Interviewer: The target is nucleoside diphosphate kinase from Thermoplasma acidophilum: MTERTLVLLKPDAVKRRLIGRIISRLEDKGLKVVALKFMQMTKDQAENHYSVHRSKPFFKDLVTYITSGPIVAMVLEGPKAIEVVRILAGSTDGSKAQPGTIRGDFSMGIEKNIIHASDSPEAYSHEMPIFFNESEIVEWSYGDEIIY

The starting nanobody, numbered sequentially along its chain, is: QVQLVESGGGLVQPGGSLRLSCAASGFEIRLYVMTWVRQAPGKGPEWIADISPGGKIHRDDSTKGRFTISRDNAKNTLYLQMTSLKPEDTALYYCTADRVDDFVSPSGYEYRGPGTQVTVSS

Predicted structure:
């Protein structure tokens, strides 16, 4: 049974030219990309996403960060994809993340930590519709399995 | 298991001081935006102050200068130092934690303690 997860390459990852390197890590693991979008979140999209925090003092900081530049949104598919992607991402604090993980190799921070990955099926269900509709999810098969 | 447990509340006279503590277990507060909130009877929640992992602080203007948020990451504990207390500060004070590394999925990531009662009585 295969699973899907949402990944965002955050504005700091994009500005640091890490898009290709991060996607390569995910594909090298054998995860299948089934949706991919280079986008700028609008203020409205960000505010709706963080709406549970609308009355909190830090709300503006959240919106400012995620709209500070373009992002890459992705849906990845594979066995236990949610857990696998989070292992590849590494610990939240990049300065303590294990070498060999995305954050361990590319991040020194906590708040600007280059990648987001859904942490549960419930999180995926909430997050995916913010960035994609169902028609943007593409069903396809690996070529090296089919050629034979 | 995730827990937030507040302490340090009680009955105090106007002009007095209290230091509230919010002890966390099951997660590291240094990775979260930590917030103090109060709720008086019959009123909605009022956010007092928060502190980010990087140390950035937001404070409500009405308590600015009297209330100071701080944390000790080694003890995994958030603090609220309250001074010059007034009867209108009477409320249930509780802490919350929101993950900052997951800016996309705020729902279900907020932790909240049961609170500690502060009563300022003239």
């Amino acid at each position: 049974m295969t699973e899907r997860t949402l990944v965002l390459l955050k504005p700091d990852a994009v500005k640091r030219r890490l898009i290709g390197r991060i996607i390569s890590r995910l594909e090298d693991k054998g995860l299948k990309v089934v949706a991919l979008k280079f986008m700028q979140m609008t203020k409205d999209q960000a505010e709706n996403h963080y709406s549970v925090h609308r009355s909190k003092p830090f709300f503006k900081d959240l919106v400012t960060y995620i709209t500070s530049g373009p992002i890459v949104a992705m849906v990845l598919e594979g066995p236990k994809a949610i857990e696998v992607v989070r292992i590849l991402a590494g610990s939240t604090d990049g300065s303590k993340a294990q070498p060999g993980t995305i954050r361990g190799d590319f991040s020194m921070g906590i708040e600007k930590n280059i990648i987001h990955a859904s942490d549960s099926p419930e999180a995926y269900s909430h997050e995916m519709p913010i960035f994609f509709n169902e028609s943007e999810i593409v069903e396809w098969s690996y070529g090296d399995e089919i050629i034979y | 298991q995730v827990q937030l447990v507040e302490s340090g509340g009680g009955l105090v006279q106007p002009g007095g001081s209290l230091r509230l503590s919010c002890a966390a277990s099951g997660f590291e507060i240094r990775l979260y935006v930590m917030t103090w909130v109060r709720q008086a009877p019959g009123k909605g929640p009022e956010w007092i102050a928060d502190i980010s992992p990087g140390g950035k602080i937001h404070r409500d203007d009405s308590t600015k200068g009297r209330f100071t948020i701080s944390r000790d990451n080694a003890k995994n504990t958030l603090y609220l130092q309250m001074t010059s207390l007034k009867p209108e500060d009477t409320a249930l004070y509780y802490c919350t934690a929101d993950r900052v590394d997951d800016f996309v999925s705020p729902s279900g990531y907020e932790y909240r303690g049961p609170g500690t009662q502060v009563t300022v009585s003239s």

All structures and binding changes here come from computation, not laboratory measurement.

Does the D101Y variant retain less affinity than the starting binder?

Designer: No, it is predicted to retain about the same. In CDR3, Asp101 hydrogen-bonds to target Thr92. Tyrosine instead lies against target Glu111, keeping a backbone hydrogen bond to Lys10 and adding one to Asn113. The trade appears even, so the starting design remains the parent.

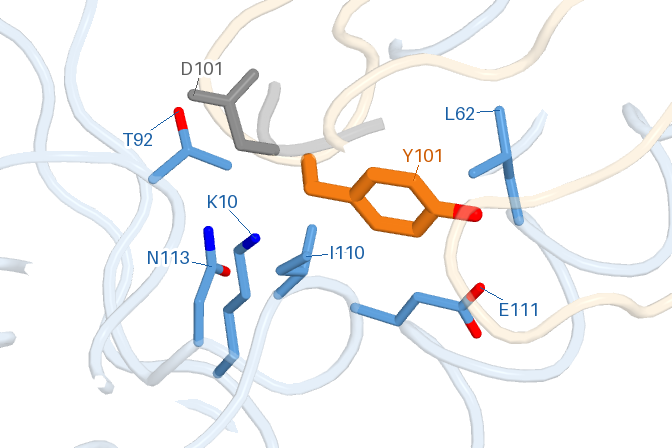
D101Y, with the old side chain gray, the new one orange, and target residues including Lys10, Thr92, Glu111 and Asn113 blue. Throughout, dashed lines are the polar contacts of just the one model drawn; the description keeps to bonds found in a majority of the models.

Interviewer: Suppose R99N is introduced. What happens to binding?

Designer: Probably little change, so the parent stays. Asparagine removes a CDR3 positive charge near target Arg86 but only grazes His53. The pose shifts, and binder Asp101 gains a salt bridge to target Arg103 while losing its bond to Lys10.

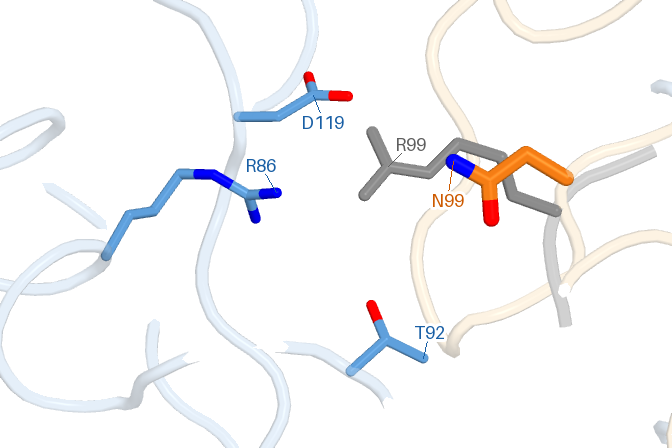
R99N near target Arg86, Thr92 and Asp119.

Interviewer: Is binding better after P106N, or not?

Designer: Not better; it is predicted to be about unchanged. Asparagine keeps this CDR3 proline's contact with target Val52 and adds a hydrogen bond to that residue's backbone. Binder Asp101 loses its bond to target Lys10, perhaps cancelling the gain. Proline stays.

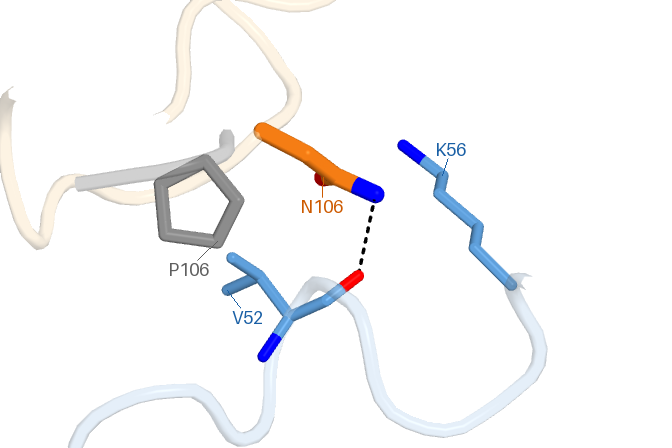
P106N beside target Val52 and Lys56, with the old binder overlaid on the new pose.

Interviewer: Does H58Y+Y109N retain less affinity than the parent?

Designer: Yes, it is predicted to retain less. In CDR2, Tyr58 keeps histidine's hydrogen bond to target Asp61 but gives up its packing against Pro57 and Phe58. In CDR3, position 109, previously without a steady partner, bonds to target Asp119. The lost packing may matter, but the two effects cannot be separated. Neither mutation is kept.

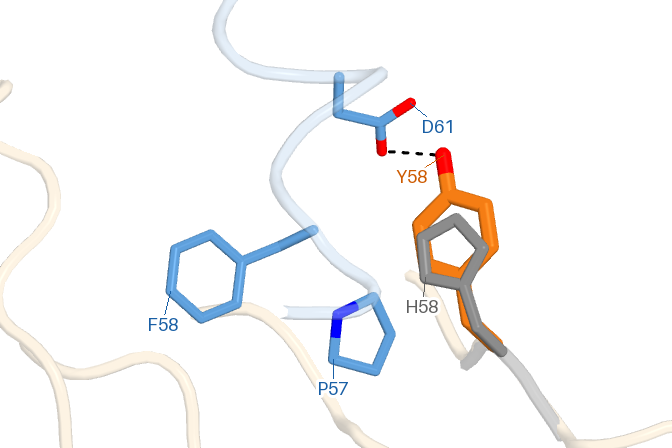
H58Y beside target Pro57, Phe58 and Asp61.

Interviewer: Suppose D101Y+S107G is introduced. What happens?

Designer: Binding likely improves slightly, and this becomes the parent. Tyr101 rests against target Ile110 and Glu111, while binder Asp102 takes over the hydrogen bond to target Thr92. CDR3 position 107 only brushes target Val52 before and after. Since D101Y alone is neutral, glycine may help the loop settle around the tyrosine, though no variant tests S107G alone.

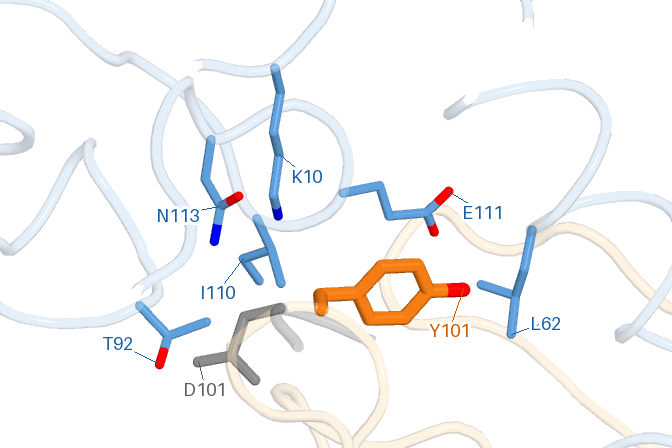
D101Y among target Lys10, Thr92, Ile110, Glu111 and Asn113.

Interviewer: Is binding better after F103G, or not?

Designer: Better, yes, in the prediction, and the mutation carries forward. The parent's Phe103, in CDR3, presses against target Asp119, whereas glycine only skims target Arg86, His116 and Asp119. No new contact explains the gain. A bulky hydrophobic ring may suit this charged patch poorly, or the loop may benefit from flexibility.

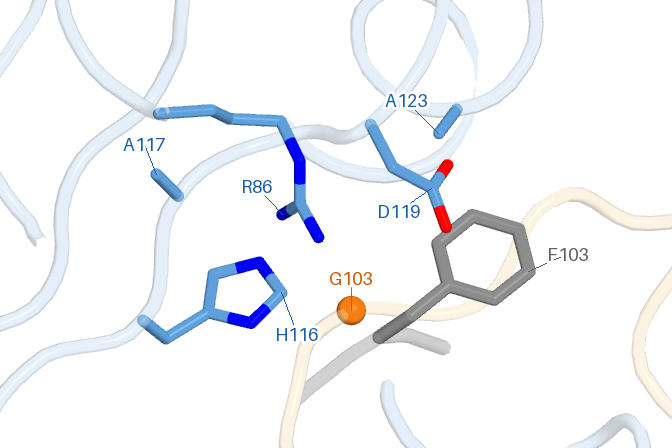
F103G near target Arg86, His116 and Asp119.

Interviewer: Does V104T retain less affinity than the parent?

Designer: No, its modelled affinity is about the same. This CDR3 valine makes only glancing contacts, while threonine hydrogen-bonds to target His49 and His116 and sits against Tyr50. However, binder Asp102 loses its salt bridge to target Arg103, and binder Tyr109 leaves target Val52 and His53. Those losses may offset the new bonds, and valine stays.

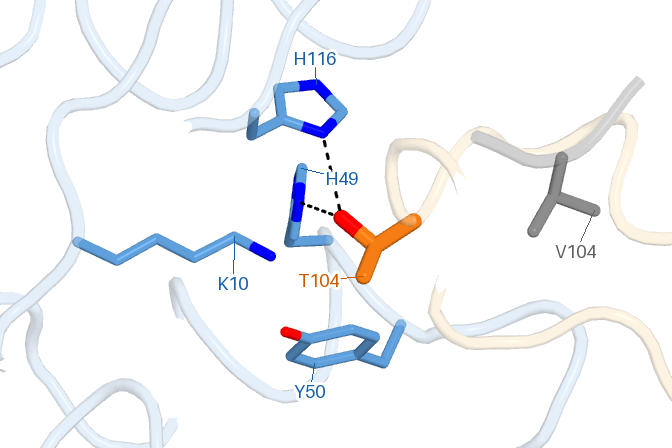
V104T near target His49, Tyr50 and His116, with the old binder overlaid on the new pose.

Interviewer: Suppose Y101Q is introduced. What happens to binding?

Designer: It probably weakens, so tyrosine stays. Glutamine still touches target Glu111 but loses Ile110, and its backbone bonds to target Lys10 instead of Asn113. A flexible amide plausibly covers the hydrophobic isoleucine less well than a ring does. Binder Asp98 also loses its salt bridge to target Lys56.

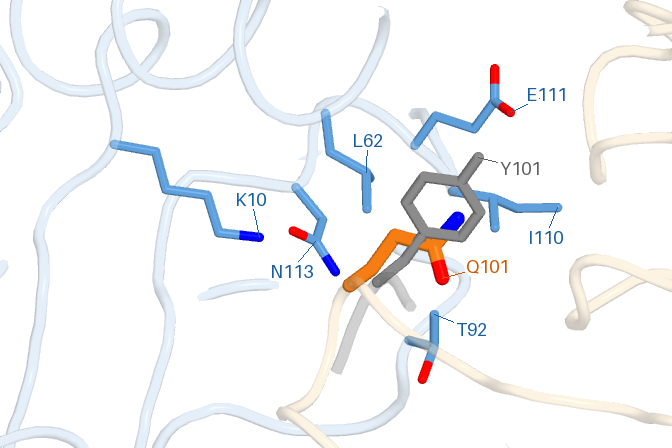
Y101Q among target Lys10, Ile110, Glu111 and Asn113.

Interviewer: Is binding better after D50M+H58W, or not?

Designer: No, it is predicted to be worse, and both CDR2 mutations are dropped. Met50 lies against target Lys56, Pro57 and Phe58, a stretch the aspartate hardly reaches. Trp58 keeps contact with target Pro57 and Phe58 but loses the hydrogen bond to Asp61. Two larger side chains may crowd this patch, although neither can be blamed individually.

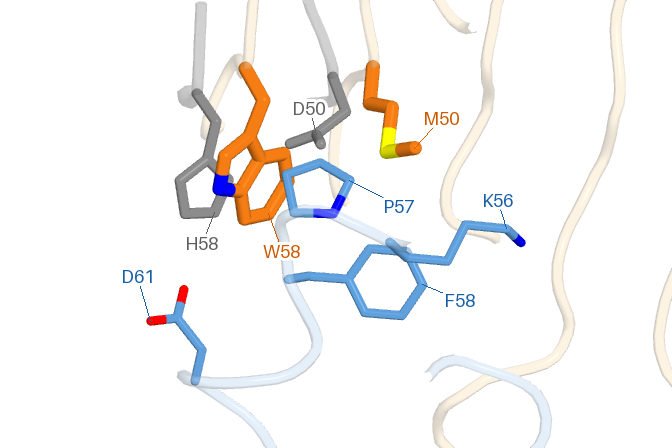
D50M+H58W beside target Lys56, Pro57, Phe58 and Asp61.

Interviewer: Does H58L retain less affinity than the parent?

Designer: No, it is predicted to hold slightly more, and it becomes the parent. Leucine also gives up the bond to target Asp61 while staying against Pro57 and Phe58, and binder Asp98 gains packing with target Lys56. That hydrogen bond thus seems dispensable, and a modest hydrophobic side chain may better match the two nonpolar rings.

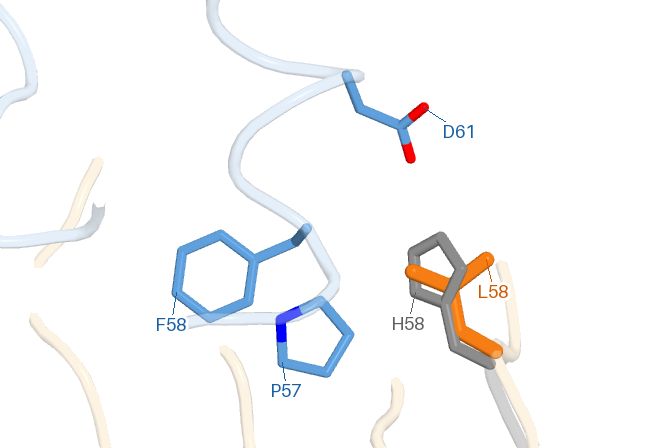
H58L beside target Pro57, Phe58 and Asp61.

Interviewer: Suppose Y101D restores the original aspartate. What happens?

Designer: Binding probably weakens greatly, so tyrosine stays. Aspartate recovers its bonds to target Lys10 and Thr92 but surrenders contact with Leu62, Ile110 and Glu111, plus the backbone bond to Asn113. The two residues are about equivalent in the starting binder, so tyrosine's value seems to depend on the other mutations. In this parent it reaches target Leu62, which it does not with D101Y alone.

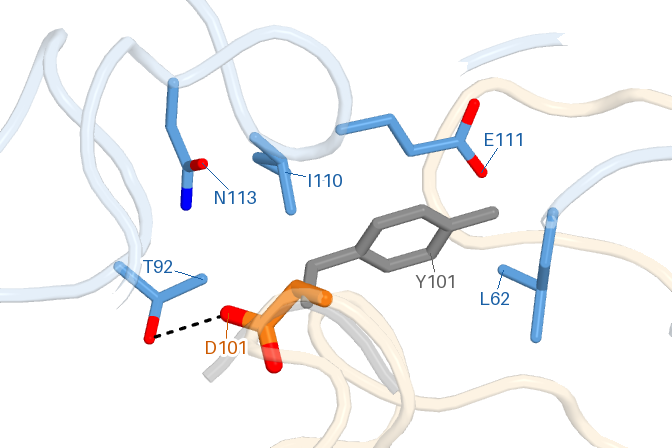
Y101D among target Leu62, Thr92, Ile110, Glu111 and Asn113.

Interviewer: Is binding better after V33M, or not?

Designer: No, it is expected to be worse, and valine stays. Either residue at this CDR1 position touches target Phe58, so the direct contact does not explain the result. The longer methionine may disturb its neighbours, since binder Trp47, in the framework, moves from target Pro57 to Ser55.

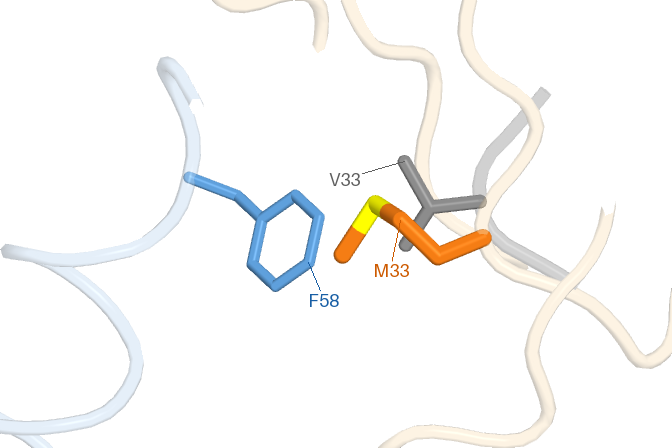
V33M beside target Phe58.

Interviewer: Does D102S retain less affinity than the parent?

Designer: Yes, it is predicted to retain less. In CDR3, Asp102 forms salt bridges with target Arg86 and Arg103. Serine preserves the hydrogen bond and packing with target Thr92 but loses both bridges and a backbone bond to Arg86. That points to the negative charge as the useful feature, and aspartate stays.

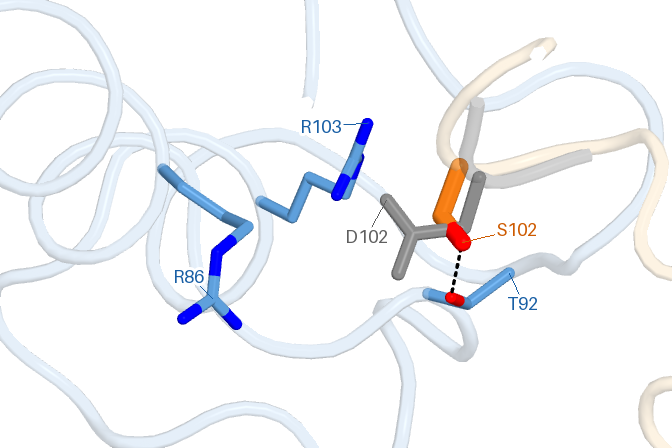
D102S near target Arg86, Thr92 and Arg103.

Interviewer: Suppose D102Y is introduced instead. What happens?

Designer: Binding probably weakens greatly, and the parent stands. This variant cannot be placed reliably on the target, so its contacts are unknown. Tyrosine lacks the charge that pairs with the two target arginines, and its bulk may not fit beside them.

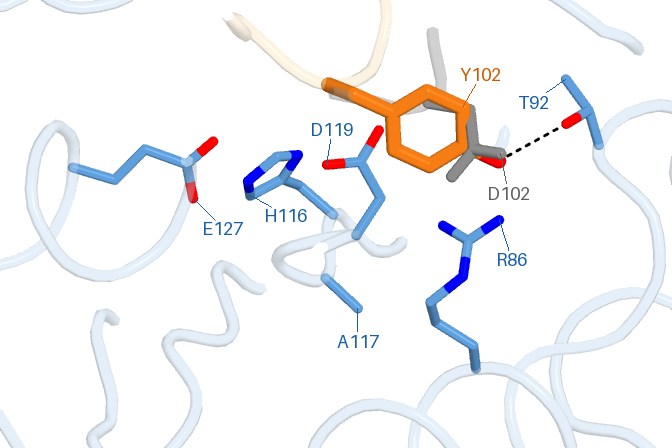
D102Y with target Arg86, Thr92, His116 and Asp119, and the old binder overlaid on the new pose.

Interviewer: Is binding better after G54K, or not?

Designer: No, it is predicted to be far worse, so glycine stays. Lysine keeps this CDR2 position's backbone bond to target Glu111 and adds packing there, but forms no salt bridge. Meanwhile, binder Arg99 loses its backbone bond to target His53 and its salt bridge with Asp119. The local contacts do not explain so large a drop; glycine may allow a backbone shape that lysine strains.

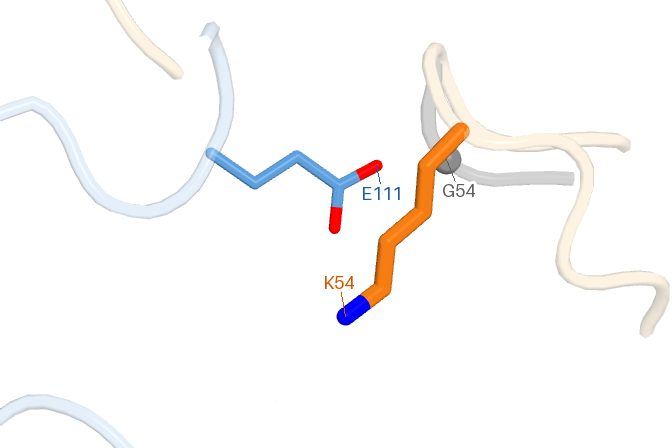
G54K beside target Glu111.

Interviewer: Which design is best overall?

Designer: The one carrying H58L+D101Y+F103G+S107G. It is predicted to bind far better than the start, with moderate confidence in the modelled interface. Its sequence is: QVQLVESGGGLVQPGGSLRLSCAASGFEIRLYVMTWVRQAPGKGPEWIADISPGGKILRDDSTKGRFTISRDNAKNTLYLQMTSLKPEDTALYYCTADRVYDGVSPGGYEYRGPGTQVTVSS

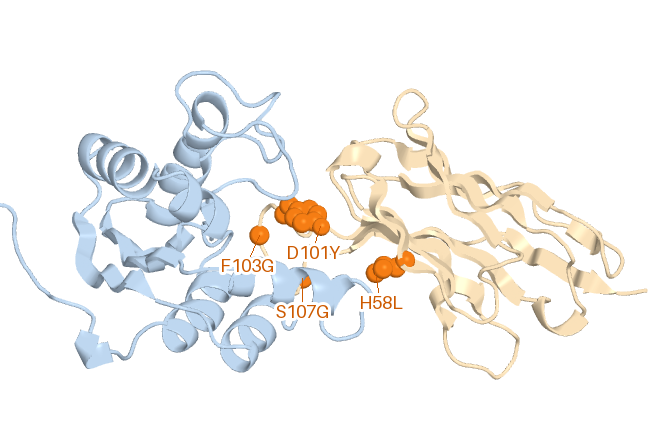
The final complex, with the target pale blue, the binder pale orange and side chains that differ from the start as orange spheres.

Interviewer: What does this target want from a binder?

Designer: The predictions favor a CDR3 that combines charge pairing with aromatic packing: Asp102 against target Arg86 and Arg103, and Tyr101 against target Leu62, Ile110 and Glu111. They favor glycine over phenylalanine at binder position 103, with less certain support for glycine at 107. Around target Pro57 and Phe58, they prefer modest hydrophobic side chains, the binder's Leu58 and Val33, and beside target Glu111 they prefer the binder's Gly54 to lysine.

In this setting, they argue against removing the binder's charge at 102, replacing its ring at 101 with a smaller polar group, or adding bulk around target Phe58. Extra hydrogen bonds from binder positions 104 and 106 come with losses elsewhere and bring no predicted gain.